# Side-chain swaps in a minibinder against a bacterial serine/threonine kinase

An aspartate stands out on one helix of the target site, a negative charge beside a greasy patch of valine, methionine and leucine. The target is a bacterial non-specific serine/threonine protein kinase, possibly just one domain of it, and the binder is a 70-residue helical miniprotein. Every structure and binding effect here is a computational prediction, with no experimental measurement behind it.

Target sequence: MTPRLLPGETFAGYTVERLLGTGGMSEVYLVEGRETLKILNRQASQNERLRSKFVREAELAGQLHHPNIVSVHAHGEFDGQLWMSMHYVEGYSAARLVARGQIALAVGRAARIVSEVAKGLDYAHSHGILHRDVKPSNILISTEVPPDEREQILLSDWGIARLIDDDSPLVRNGTVLASIGYAAPELLRGESLSARTDIYALGATLVELLTGKTPYPLSTPVAIMDAQLNASPPVVTERRGDLPMGLNAVVATALAKNPSERYSTCQELSDAVAHAVATSAPATPPRKPRFGAGWRRRL

Starting binder: MKELDKFFEKLIKLFASQGMNEESIEEAEKKFEKFMKKYKKENGNEEEAKRFEELFKAFMKYFERYMGFE

Co-folded model of the target and the binder:
Amino acid sequence: MTPRLLPGETFAGYTVERLLGTGGMSEVYLVEGRETLKILNRQASQNERLRSKFVREAELAGQLHHPNIVSVHAHGEFDGQLWMSMHYVEGYSAARLVARGQIALAVGRAARIVSEVAKGLDYAHSHGILHRDVKPSNILISTEVPPDEREQILLSDWGIARLIDDDSPLVRNGTVLASIGYAAPELLRGESLSARTDIYALGATLVELLTGKTPYPLSTPVAIMDAQLNASPPVVTERRGDLPMGLNAVVATALAKNPSERYSTCQELSDAVAHAVATSAPATPPRKPRFGAGWRRRL
Amino acid sequence: MKELDKFFEKLIKLFASQGMNEESIEEAEKKFEKFMKKYKKENGNEEEAKRFEELFKAFMKYFERYMGFE
């Protein structure tokens, strides 16, 4: 049993200020110097596969230096535990903005989040690095902004499958399954991945930011996988009638099953969002005499 | 889909209890073959059968990717 670090204790030369969070295999601390220290537990640190994945994440993310990407500063091993240090972001994840029971974001804020994430993704793609797990919980929003400046948006958790805790029901409880709602068809099929794989996940993130639900909000993992592979993209104006009509085409393109039919860059997706918002009318509720309902939203 | 959902729930339980290794993967494949033989006998929907096969392949690939099996 590895005791949790207390304020003032040191690990690998870092002085702990407080615990920020725990995962099944890791603990994350704020440390002196405005850094985040992620420490893999001893069991995971002794597993060759989990070690390799952790080191790979640190190495990939450490190559990336961009305002919209959380910087990884260093990594190593101390007292039998793997660790990495990162830039500390004071704030919260975009997952908090779409948490159960919350109303979906203002369109402009959702568009800005997607635009800032797109910049980070295109930068990474230009360096040959794919994220592979774009979703709201991996998008950090800084609350430490000067007056007259906008919130900072940063991508985290680069370049790997989630680390799996052998003693946890994570497979059953869905740490691995939590990403299915954003997963491109080629990722699910085990096919070659590309920048367009991240574009799909960014499109799925846009849908959730706009509507409060992922593209295919179904009750089982296999139903979600089936929909990712086979179902038409959602018509977001049917979920939220105040959205500009042009967003339906943007979502349909971003979530195309064939990667070659999607936008070619994340910037192209974000520009299409901005264009739709600037130039298309809201989807006023359609009035169609079907199913006996008087106020059915359009598909 | 309800039958398929129940089948995959059993696979998730299998991998949660035994991990994902050559033995548990082979067991999952054998269970799927039996499921499909029963499904094809009781139903004749060739399009749906192909869809189930696609889903099984995707499920196995997705879990191999995230569970780290080689």
């Amino acid at each position: 049993m590895t005791p949790r670090l207390l304020p003032g204790e040191t690990f690998a030369g870092y002085t702990v200020e407080r615990l920020l969070g725990t995962g099944g295999m890791s603990e994350v601390y704020l440390v002196e110097g405005r850094e985040t220290l992620k420490i893999l537990n001893r069991q995971a640190s002794q597993n060759e596969r989990l070690r390799s994945k952790f080191v790979r994440e640190a190495e990939l993310a450490g190559q990336l230096h961009h305002p919209n990407i959380v910087s990884v500063h260093a990594h190593g091993e101390f007292d039998g535990q793997l660790w990495m240090s990162m830039h500390y972001v004071e704030g919260y994840s975009a997952a908090r903005l779409v948490a159960r029971g919350q109303i979906a974001l203002a369109v402009g804020r959702a568009a800005r989040i997607v635009s800032e994430v797109a910049k980070g993704l295109d930068y990474a793609h230009s360096h040959g690095i794919l994220h592979r797990d774009v979703k709201p919980s991996n998008i950090l929003i800084s609350t430490e902004v000067p007056p007259d400046e906008r919130e900072q948006i940063l991508l985290s958790d680069w370049g790997i499958a989630r680390l799996i805790d052998d003693d946890s029901p994570l497979v059953r409880n869905g740490t691995v399954l939590a990403s299915i709602g954003y997963a491109a068809p080629e990722l699910l099929r085990g096919e070659s991945l590309s920048a367009r794989t991240d574009i799909y996940a960014l499109g799925a993130t846009l849908v959730e930011l706009l509507t409060g639900k992922t593209p295919y909000p179904l009750s089982t993992p296999v139903a979600i996988m089936d929909a990712q592979l086979n179902a038409s993209p959602p018509v977001v104006t049917e979920r939220r009638g105040d959205l500009p009509m042009g967003l339906n085409a943007v979502v349909a393109t971003a979530l195309a099953k064939n990667p070659s039919e999607r936008y070619s860059t994340c910037q192209e997706l974000s520009d299409a969002v901005a264009h739709a918002v600037a130039t298309s009318a809201p989807a006023t509720p359609p009035r169609k005499p079907r199913f006996g309902a008087g106020w059915r939203r359009r598909l | 889909m309800k039958e398929l959902d129940k089948f995959f729930e059993k696979l998730i339980k299998l991998f949660a209890s035994q991990g994902m290794n050559e033995e548990s993967i082979e067991e999952a494949e054998k269970k799927f073959e039996k499921f499909m033989k029963k499904y094809k006998k009781e139903n004749g929907n060739e399009e749906e059968a192909k869809r189930f096969e696609e889903l099984f392949k995707a499920f196995m690939k997705y879990f191999e990717r995230y569970m780290g099996f080689e």

In the starting model, binder helix 1 lies against the target's Thr220 and Val222, while helix 3 runs from the target's Asp226 past Leu188 and Leu187 to Val176. Each trial swaps binder residues in the baseline, the best design so far.

## Trial 1: Met20 to Val, Arg51 to Lys, Phe63 to Trp, Arg65 to Phe

Introduced into the baseline, these swaps produce a predicted gain in binding. On helix 3, Arg65 meets only the target's Leu187, whereas Phe65 also reaches Arg132, Ile160 and Leu193, a largely nonpolar patch that plausibly suits a ring. Position 63 trades the target's Val171 for Val176. Lys51 keeps the salt bridge to the target's Asp226, and loop position 20 stays off the interface. The credit cannot be divided, and all four carry forward.

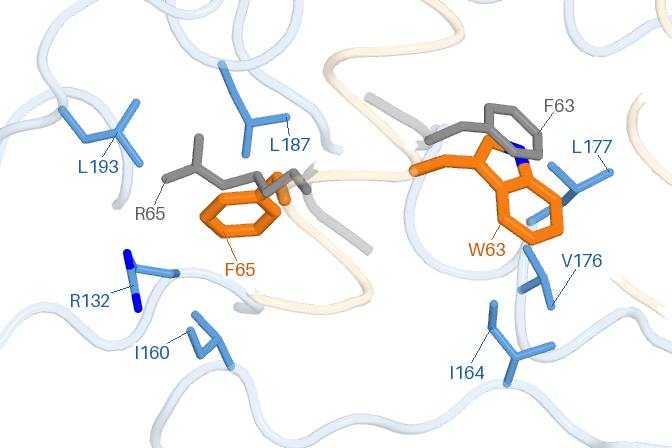
Arg65 to Phe and Phe63 to Trp near the target's Val176, Leu187 and Leu193, with old side chains gray, new ones orange and target residues blue. In every panel, a dashed line is a polar contact in that particular model; the text goes by what most predictions agree on, which may be fewer bonds.

## Trial 2: Ala16 to Val

For predicted binding, this swap is neutral. Ala16, on helix 1, has no steady partner, and valine only grazes the target's Asn173, apparently too little to matter. Alanine stays.

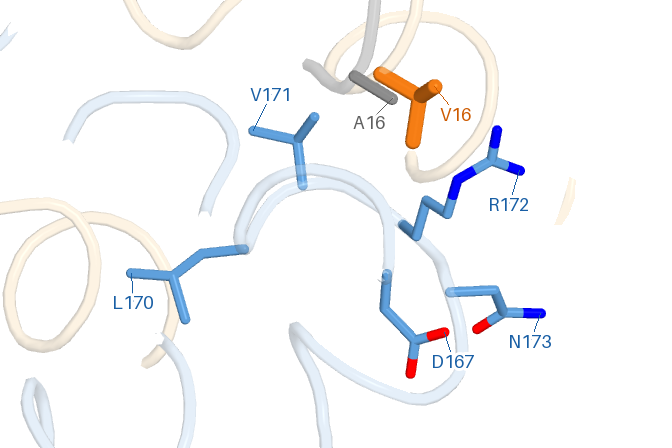
Ala16 to Val, with the target's Leu170, Arg172 and Asn173.

## Trial 3: Phe59 to Asn

The expected effect on affinity is detrimental. Both side chains meet the target's Met225 from helix 3, but the binder shifts with asparagine. A small polar amide is probably a poorer partner for methionine than an aromatic ring. Phenylalanine stays.

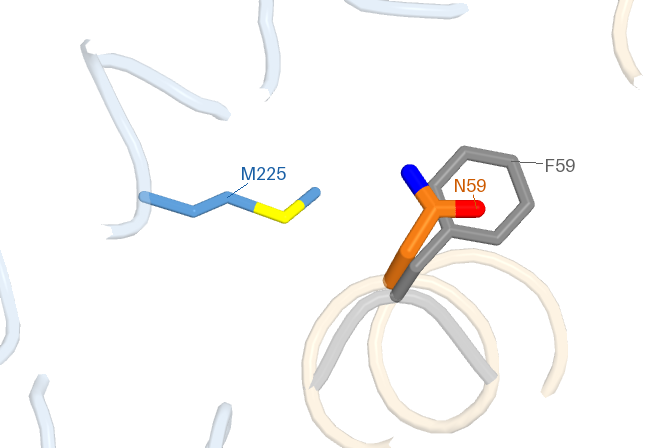
Phe59 to Asn, with the target's Met225.

## Trial 4: Ala16 to Gly, Lys57 to Glu

The binder with these swaps roughly matches the baseline in predicted binding. Gly16 gains a backbone hydrogen bond to the target's Arg172, while Glu57 loses lysine's faint touch on the target's Leu188. The effects may be small or may cancel, and neither swap is kept.

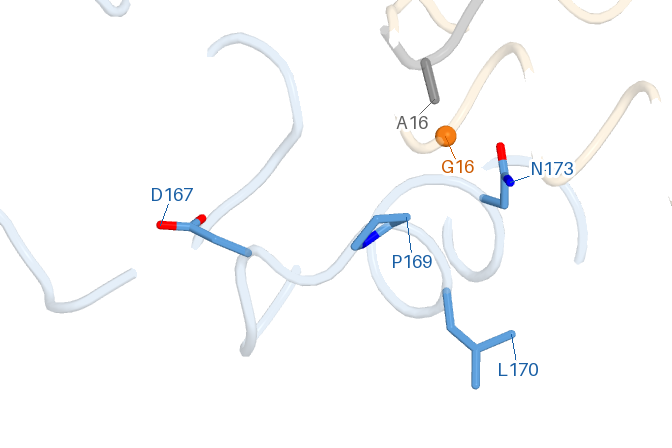
Ala16 to Gly, with the target's Pro169, Leu170 and Asn173.

## Trial 5: Phe8 to Tyr, Glu9 to Val, Ile12 to Val, Lys51 to His

Together, these swaps produce a large predicted loss in binding. His51 offers the target's Asp226 a hydrogen bond in place of a salt bridge, and a shorter, mostly uncharged side chain could be the weaker partner. On helix 1, Val12 loses isoleucine's light contact with the target's Leu177 and Pro221, Tyr8 still meets Val222, and position 9 has no partner either way. No single cause is isolated, and the baseline stands.

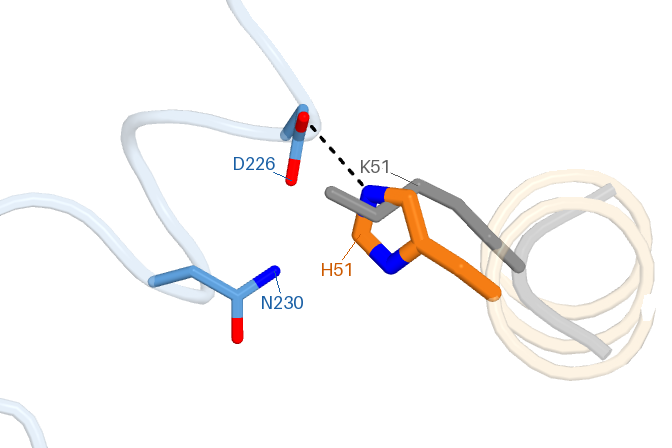
Lys51 to His, with the target's Asp226 and Asn230.

## Trial 6: Phe8 to Trp, Lys51 to Arg, Phe65 to Gln

For predicted binding, this set is strongly detrimental. The binder cannot be placed reliably, so there are no new contacts to read. Arg51 bridges to the target's Asp226 in the starting design, which makes the bulk of Trp8 or the loss of the Phe65 ring more plausible causes. None is kept.

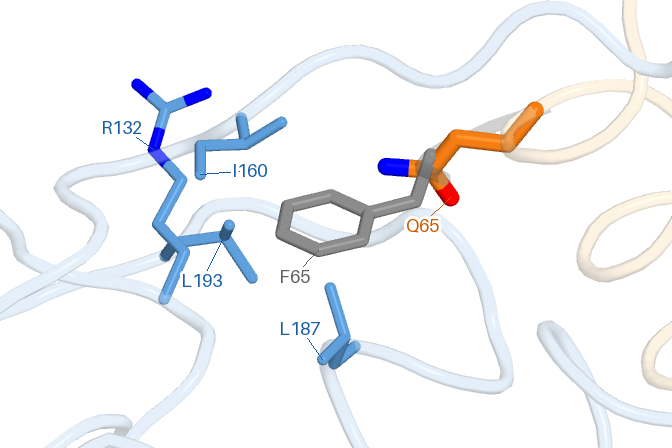
Phe65 to Gln, with the target's Arg132, Ile160, Leu187 and Leu193.

## Trial 7: Asp5 to Pro

No net effect on affinity is expected. Early in helix 1, proline gives up aspartate's hydrogen bond to the target's Thr220 but rests against both Thr220 and Val222. That bond seems replaceable, though Asp5 stays.

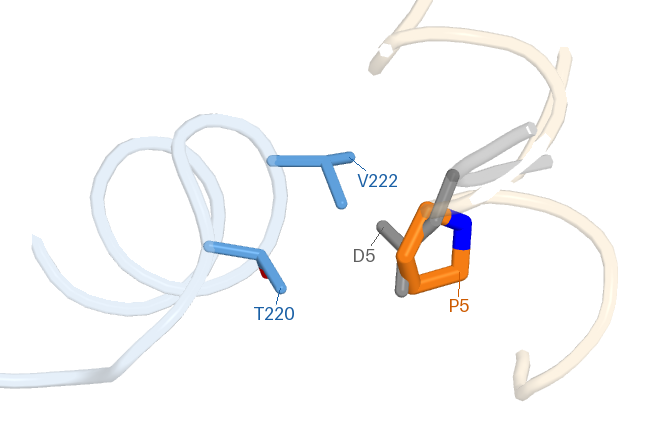
Asp5 to Pro, with the target's Thr220 and Val222.

## Trial 8: Tyr62 to Ala

The binder with this swap is predicted to outbind the baseline. Tyr62, on helix 3, hydrogen-bonds to the backbone of the target's Val176 and Ile180 and presses against Ser179 and Leu188, whereas alanine only skims this region. Meanwhile, binder Ile12 and Ala16 gain backbone hydrogen bonds with the target's Asn173 and Leu170, respectively. Removing the ring may let helix 1 settle more closely. Ala62 joins the baseline.

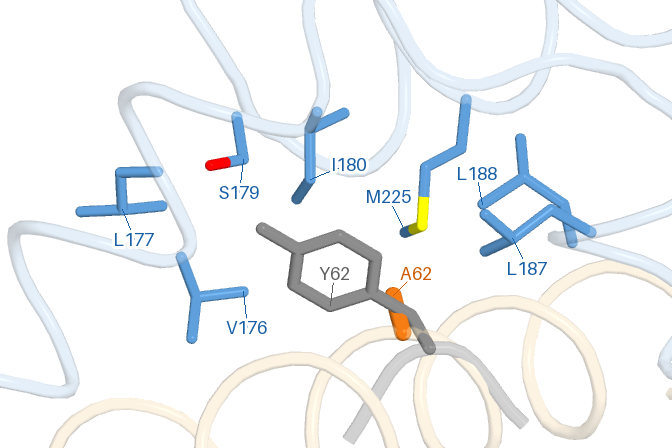
Tyr62 to Ala, with the target's Val176, Ser179, Ile180 and Leu188.

## Trial 9: Ala16 to Val, Gly19 to Ala, Phe59 to Tyr, Ala62 to Ser

Introduced together, these swaps produce a large loss in predicted binding. Val16 touches the target's Pro169 and Leu170 but lacks alanine's backbone bond, and Ala19, in a loop, loses a light contact with Pro169. Tyr59 and Ser62 bring hydroxyls to nonpolar surroundings near the target's Met225 and Ile180, a possible cost. Binder Trp63 also loses the target's Asn173 and Leu177. Val16 was neutral on an earlier baseline, so the cause remains open. All four are dropped.

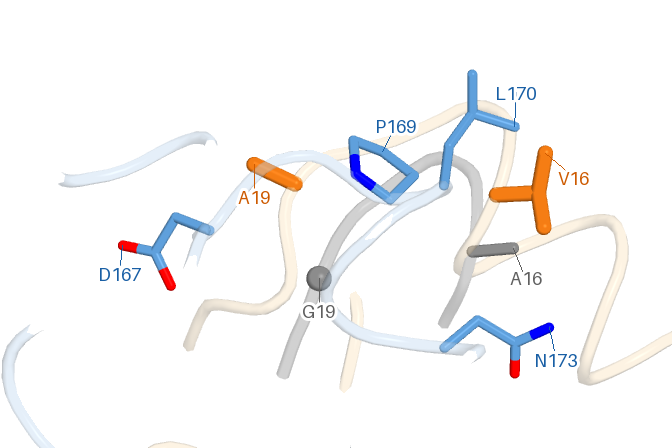
Ala16 to Val and Gly19 to Ala, with the target's Pro169, Leu170 and Asn173.

## Trial 10: Phe8 to Val, Lys61 to Ile

For predicted binding, this pair is beneficial. Lys61, on helix 3, meets only the target's Gly190, while isoleucine also covers Leu188 and Arg189. It may help by burying nonpolar surface and removing a positive charge near an arginine. The smaller Val8 keeps contact with the target's Val222. Both carry forward, their shares unknown, although the backbone bonds gained in trial 8 disappear.

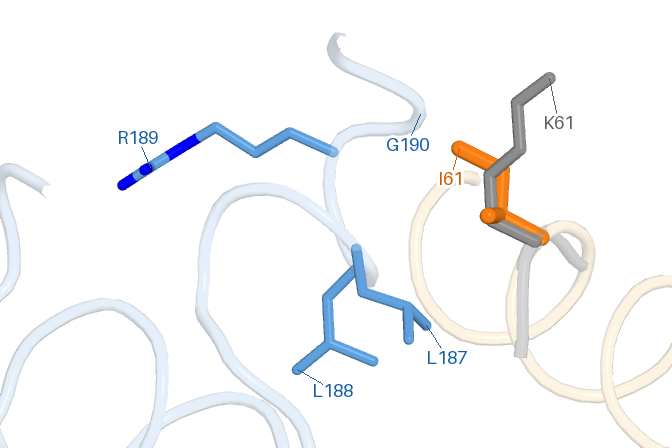
Lys61 to Ile, with the target's Leu188, Arg189 and Gly190.

## Trial 11: Met1 to Tyr, Ala58 to Tyr

The expected effect on affinity is strongly detrimental. Tyr1 turns a light terminal contact into a hydrogen bond with the target's Asp226. Tyr58 reaches past alanine's partner, the target's Leu188, to Arg189 and Leu229. However, the binder shifts and its Ile61 loses Leu188, suggesting too little room for a ring at 58. Neither swap is kept.

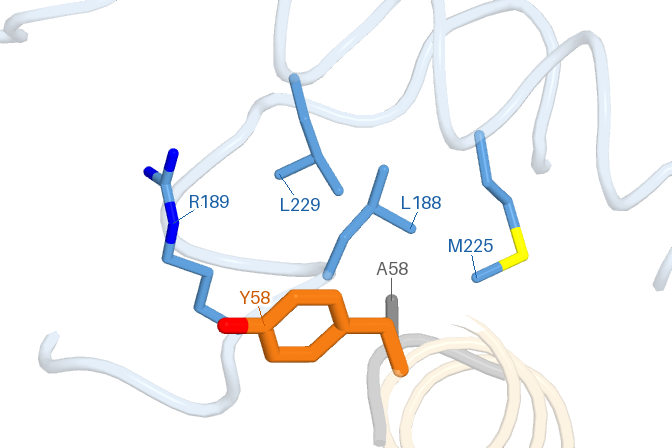
Ala58 to Tyr, with the target's Leu188, Arg189 and Leu229.

## Trial 12: Lys51 to Leu, Trp63 to Arg, Phe69 to Tyr

The binder with these swaps is predicted to fall far short of the baseline. Leu51 cannot form the salt bridge to the target's Asp226, and Arg63 abandons tryptophan's contacts with Val176 and Pro221. Either loss could matter. In the tail, Tyr69 gives up only a faint touch on the target's Arg49. The baseline stands.

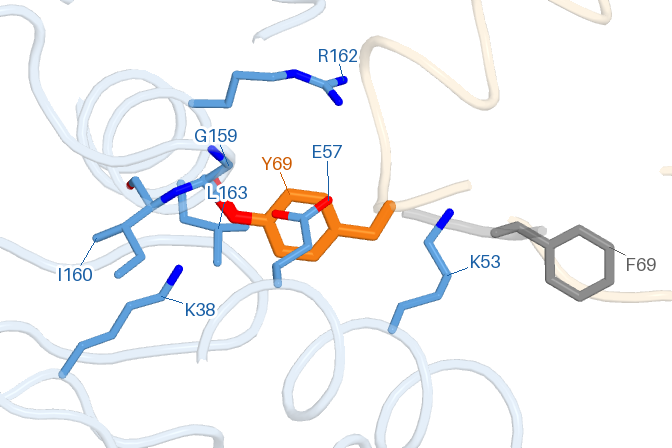
Phe69 to Tyr, with the old binder laid onto the new pose and the target's Lys53, Ile160 and Arg162 drawn.

## Trial 13: Tyr66 to Gln

Introduced into the baseline, this swap produces a predicted loss in binding. Late in helix 3, tyrosine spans the target's Val176, Ser179 and Leu187, while glutamine reaches just Thr175 and Val176. Binder Phe65 also loses the target's Leu193. The broad ring seems to cover this surface better, and it stays.

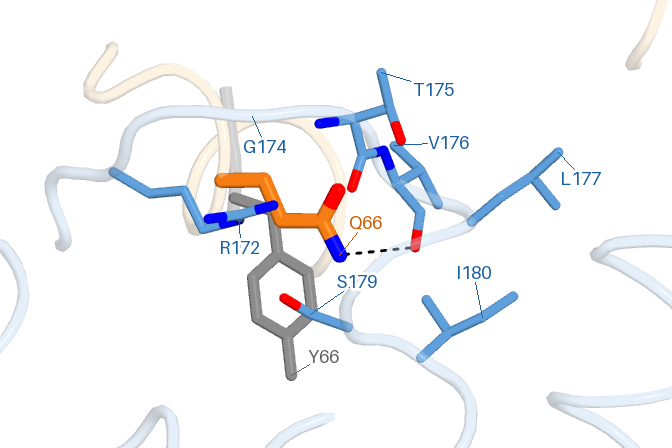
Tyr66 to Gln, with the target's Thr175, Val176 and Ser179.

## Trial 14: Asp5 to Asn

For predicted binding, this swap is neutral. Asparagine keeps both the hydrogen bond and the packing with the target's Thr220, so the negative charge appears unnecessary. The baseline keeps Asp5.

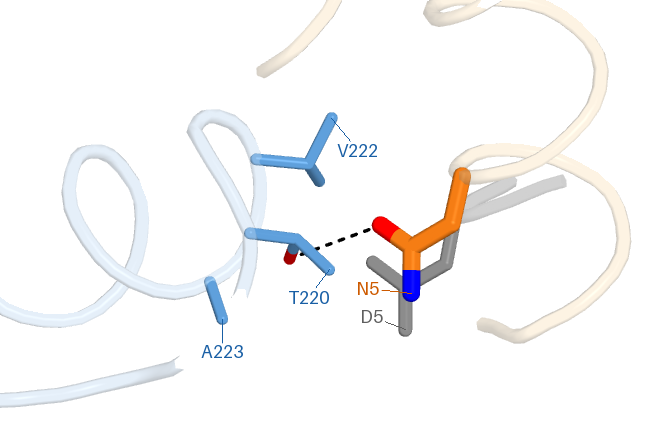
Asp5 to Asn, with the target's Thr220, Val222 and Ala223.

## Trial 15: Ile12 to Met, Ile25 to Val, Lys57 to Arg

The expected effect on affinity is beneficial. Ile12 only brushes the target's Pro221, whereas the longer, flexible Met12 lies against Asn173 and Leu177 and makes a backbone hydrogen bond with Asn173. Binder Trp63 gains a hydrogen bond to Asn173 too. Position 25, on helix 2, stays off the interface, and Arg57 just grazes the target's Leu188. Met12 is the likeliest contributor, though it is not tested alone. All three carry forward.

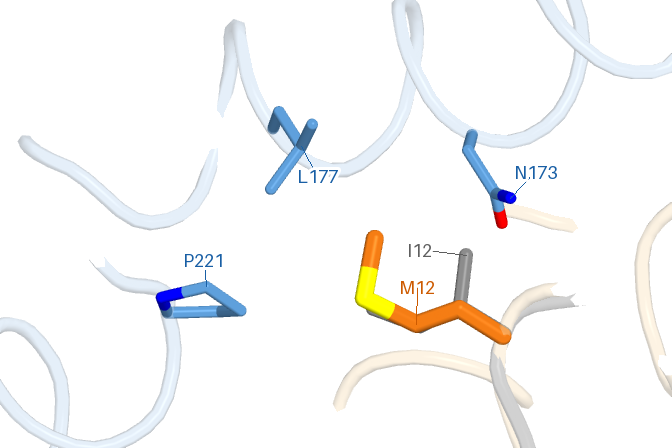
Ile12 to Met, with the target's Asn173, Leu177 and Pro221.

## Trial 16: Val8 to His, Ala58 to Ser, Met67 to Phe

The binder with these swaps underperforms the baseline by a wide predicted margin. Met67, late in helix 3, fits among the target's Ile164, Arg172, Asn173 and Val176, but the stiffer phenylalanine finds no steady partner. His8 still meets the target's Val222, and Ser58 hydrogen-bonds to the Leu188 backbone. The binder shifts and its Met12 loses contact. Poor fit at 67 is one plausible cause, and none of the swaps is kept.

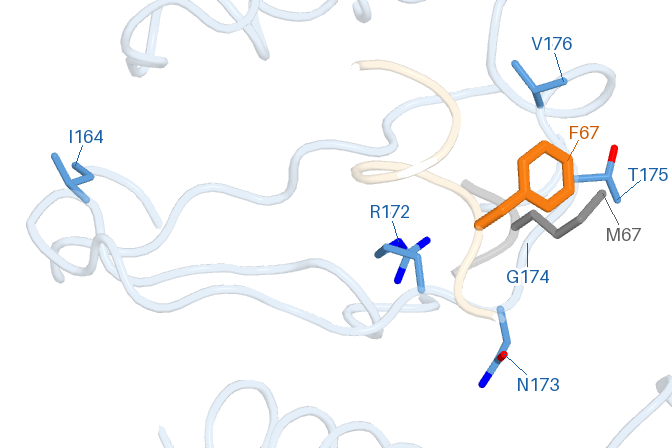
Met67 to Phe, with the target's Ile164, Arg172, Asn173 and Val176.

## The resulting design

The best design comes from trial 15 and combines the swaps of trials 1, 8, 10 and 15. Its interface is modelled with confidence, and its predicted binding is far better than that of the start.

Final binder: MKELDKFVEKLMKLFASQGVNEESVEEAEKKFEKFMKKYKKENGNEEEAKKFEELFRAFMIAWEFYMGFE

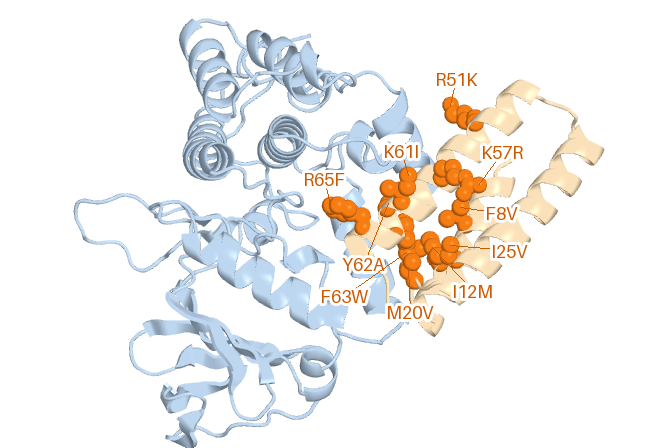
The whole final complex, with the target pale blue, the binder pale orange and side chains that differ from the start as orange spheres.

## What this target wants from a binder

The predictions favor a largely nonpolar face on binder helix 3. Single swaps support aromatic rings at 59, against the target's Met225, and at 66, against Val176 and Leu187, where polar amides do worse. They also favor alanine over tyrosine at 62, despite tyrosine's hydrogen bonds.

Grouped swaps give less certain support to Ile61 on the target's Leu188, Trp63 and Met67 around Val176, and Phe65 by Leu187 and Leu193. They also point to a positive side chain at 51, opposite the target's Asp226. On helix 1 they favor compact Val8 against the target's Val222 and flexible Met12 against Asn173 and Leu177, while position 5 tolerates several chemistries.

The predictions argue against replacing Ala58 with tyrosine or serine, placing polar rings at 8, or giving up the charge at 51, although each appears only alongside other swaps.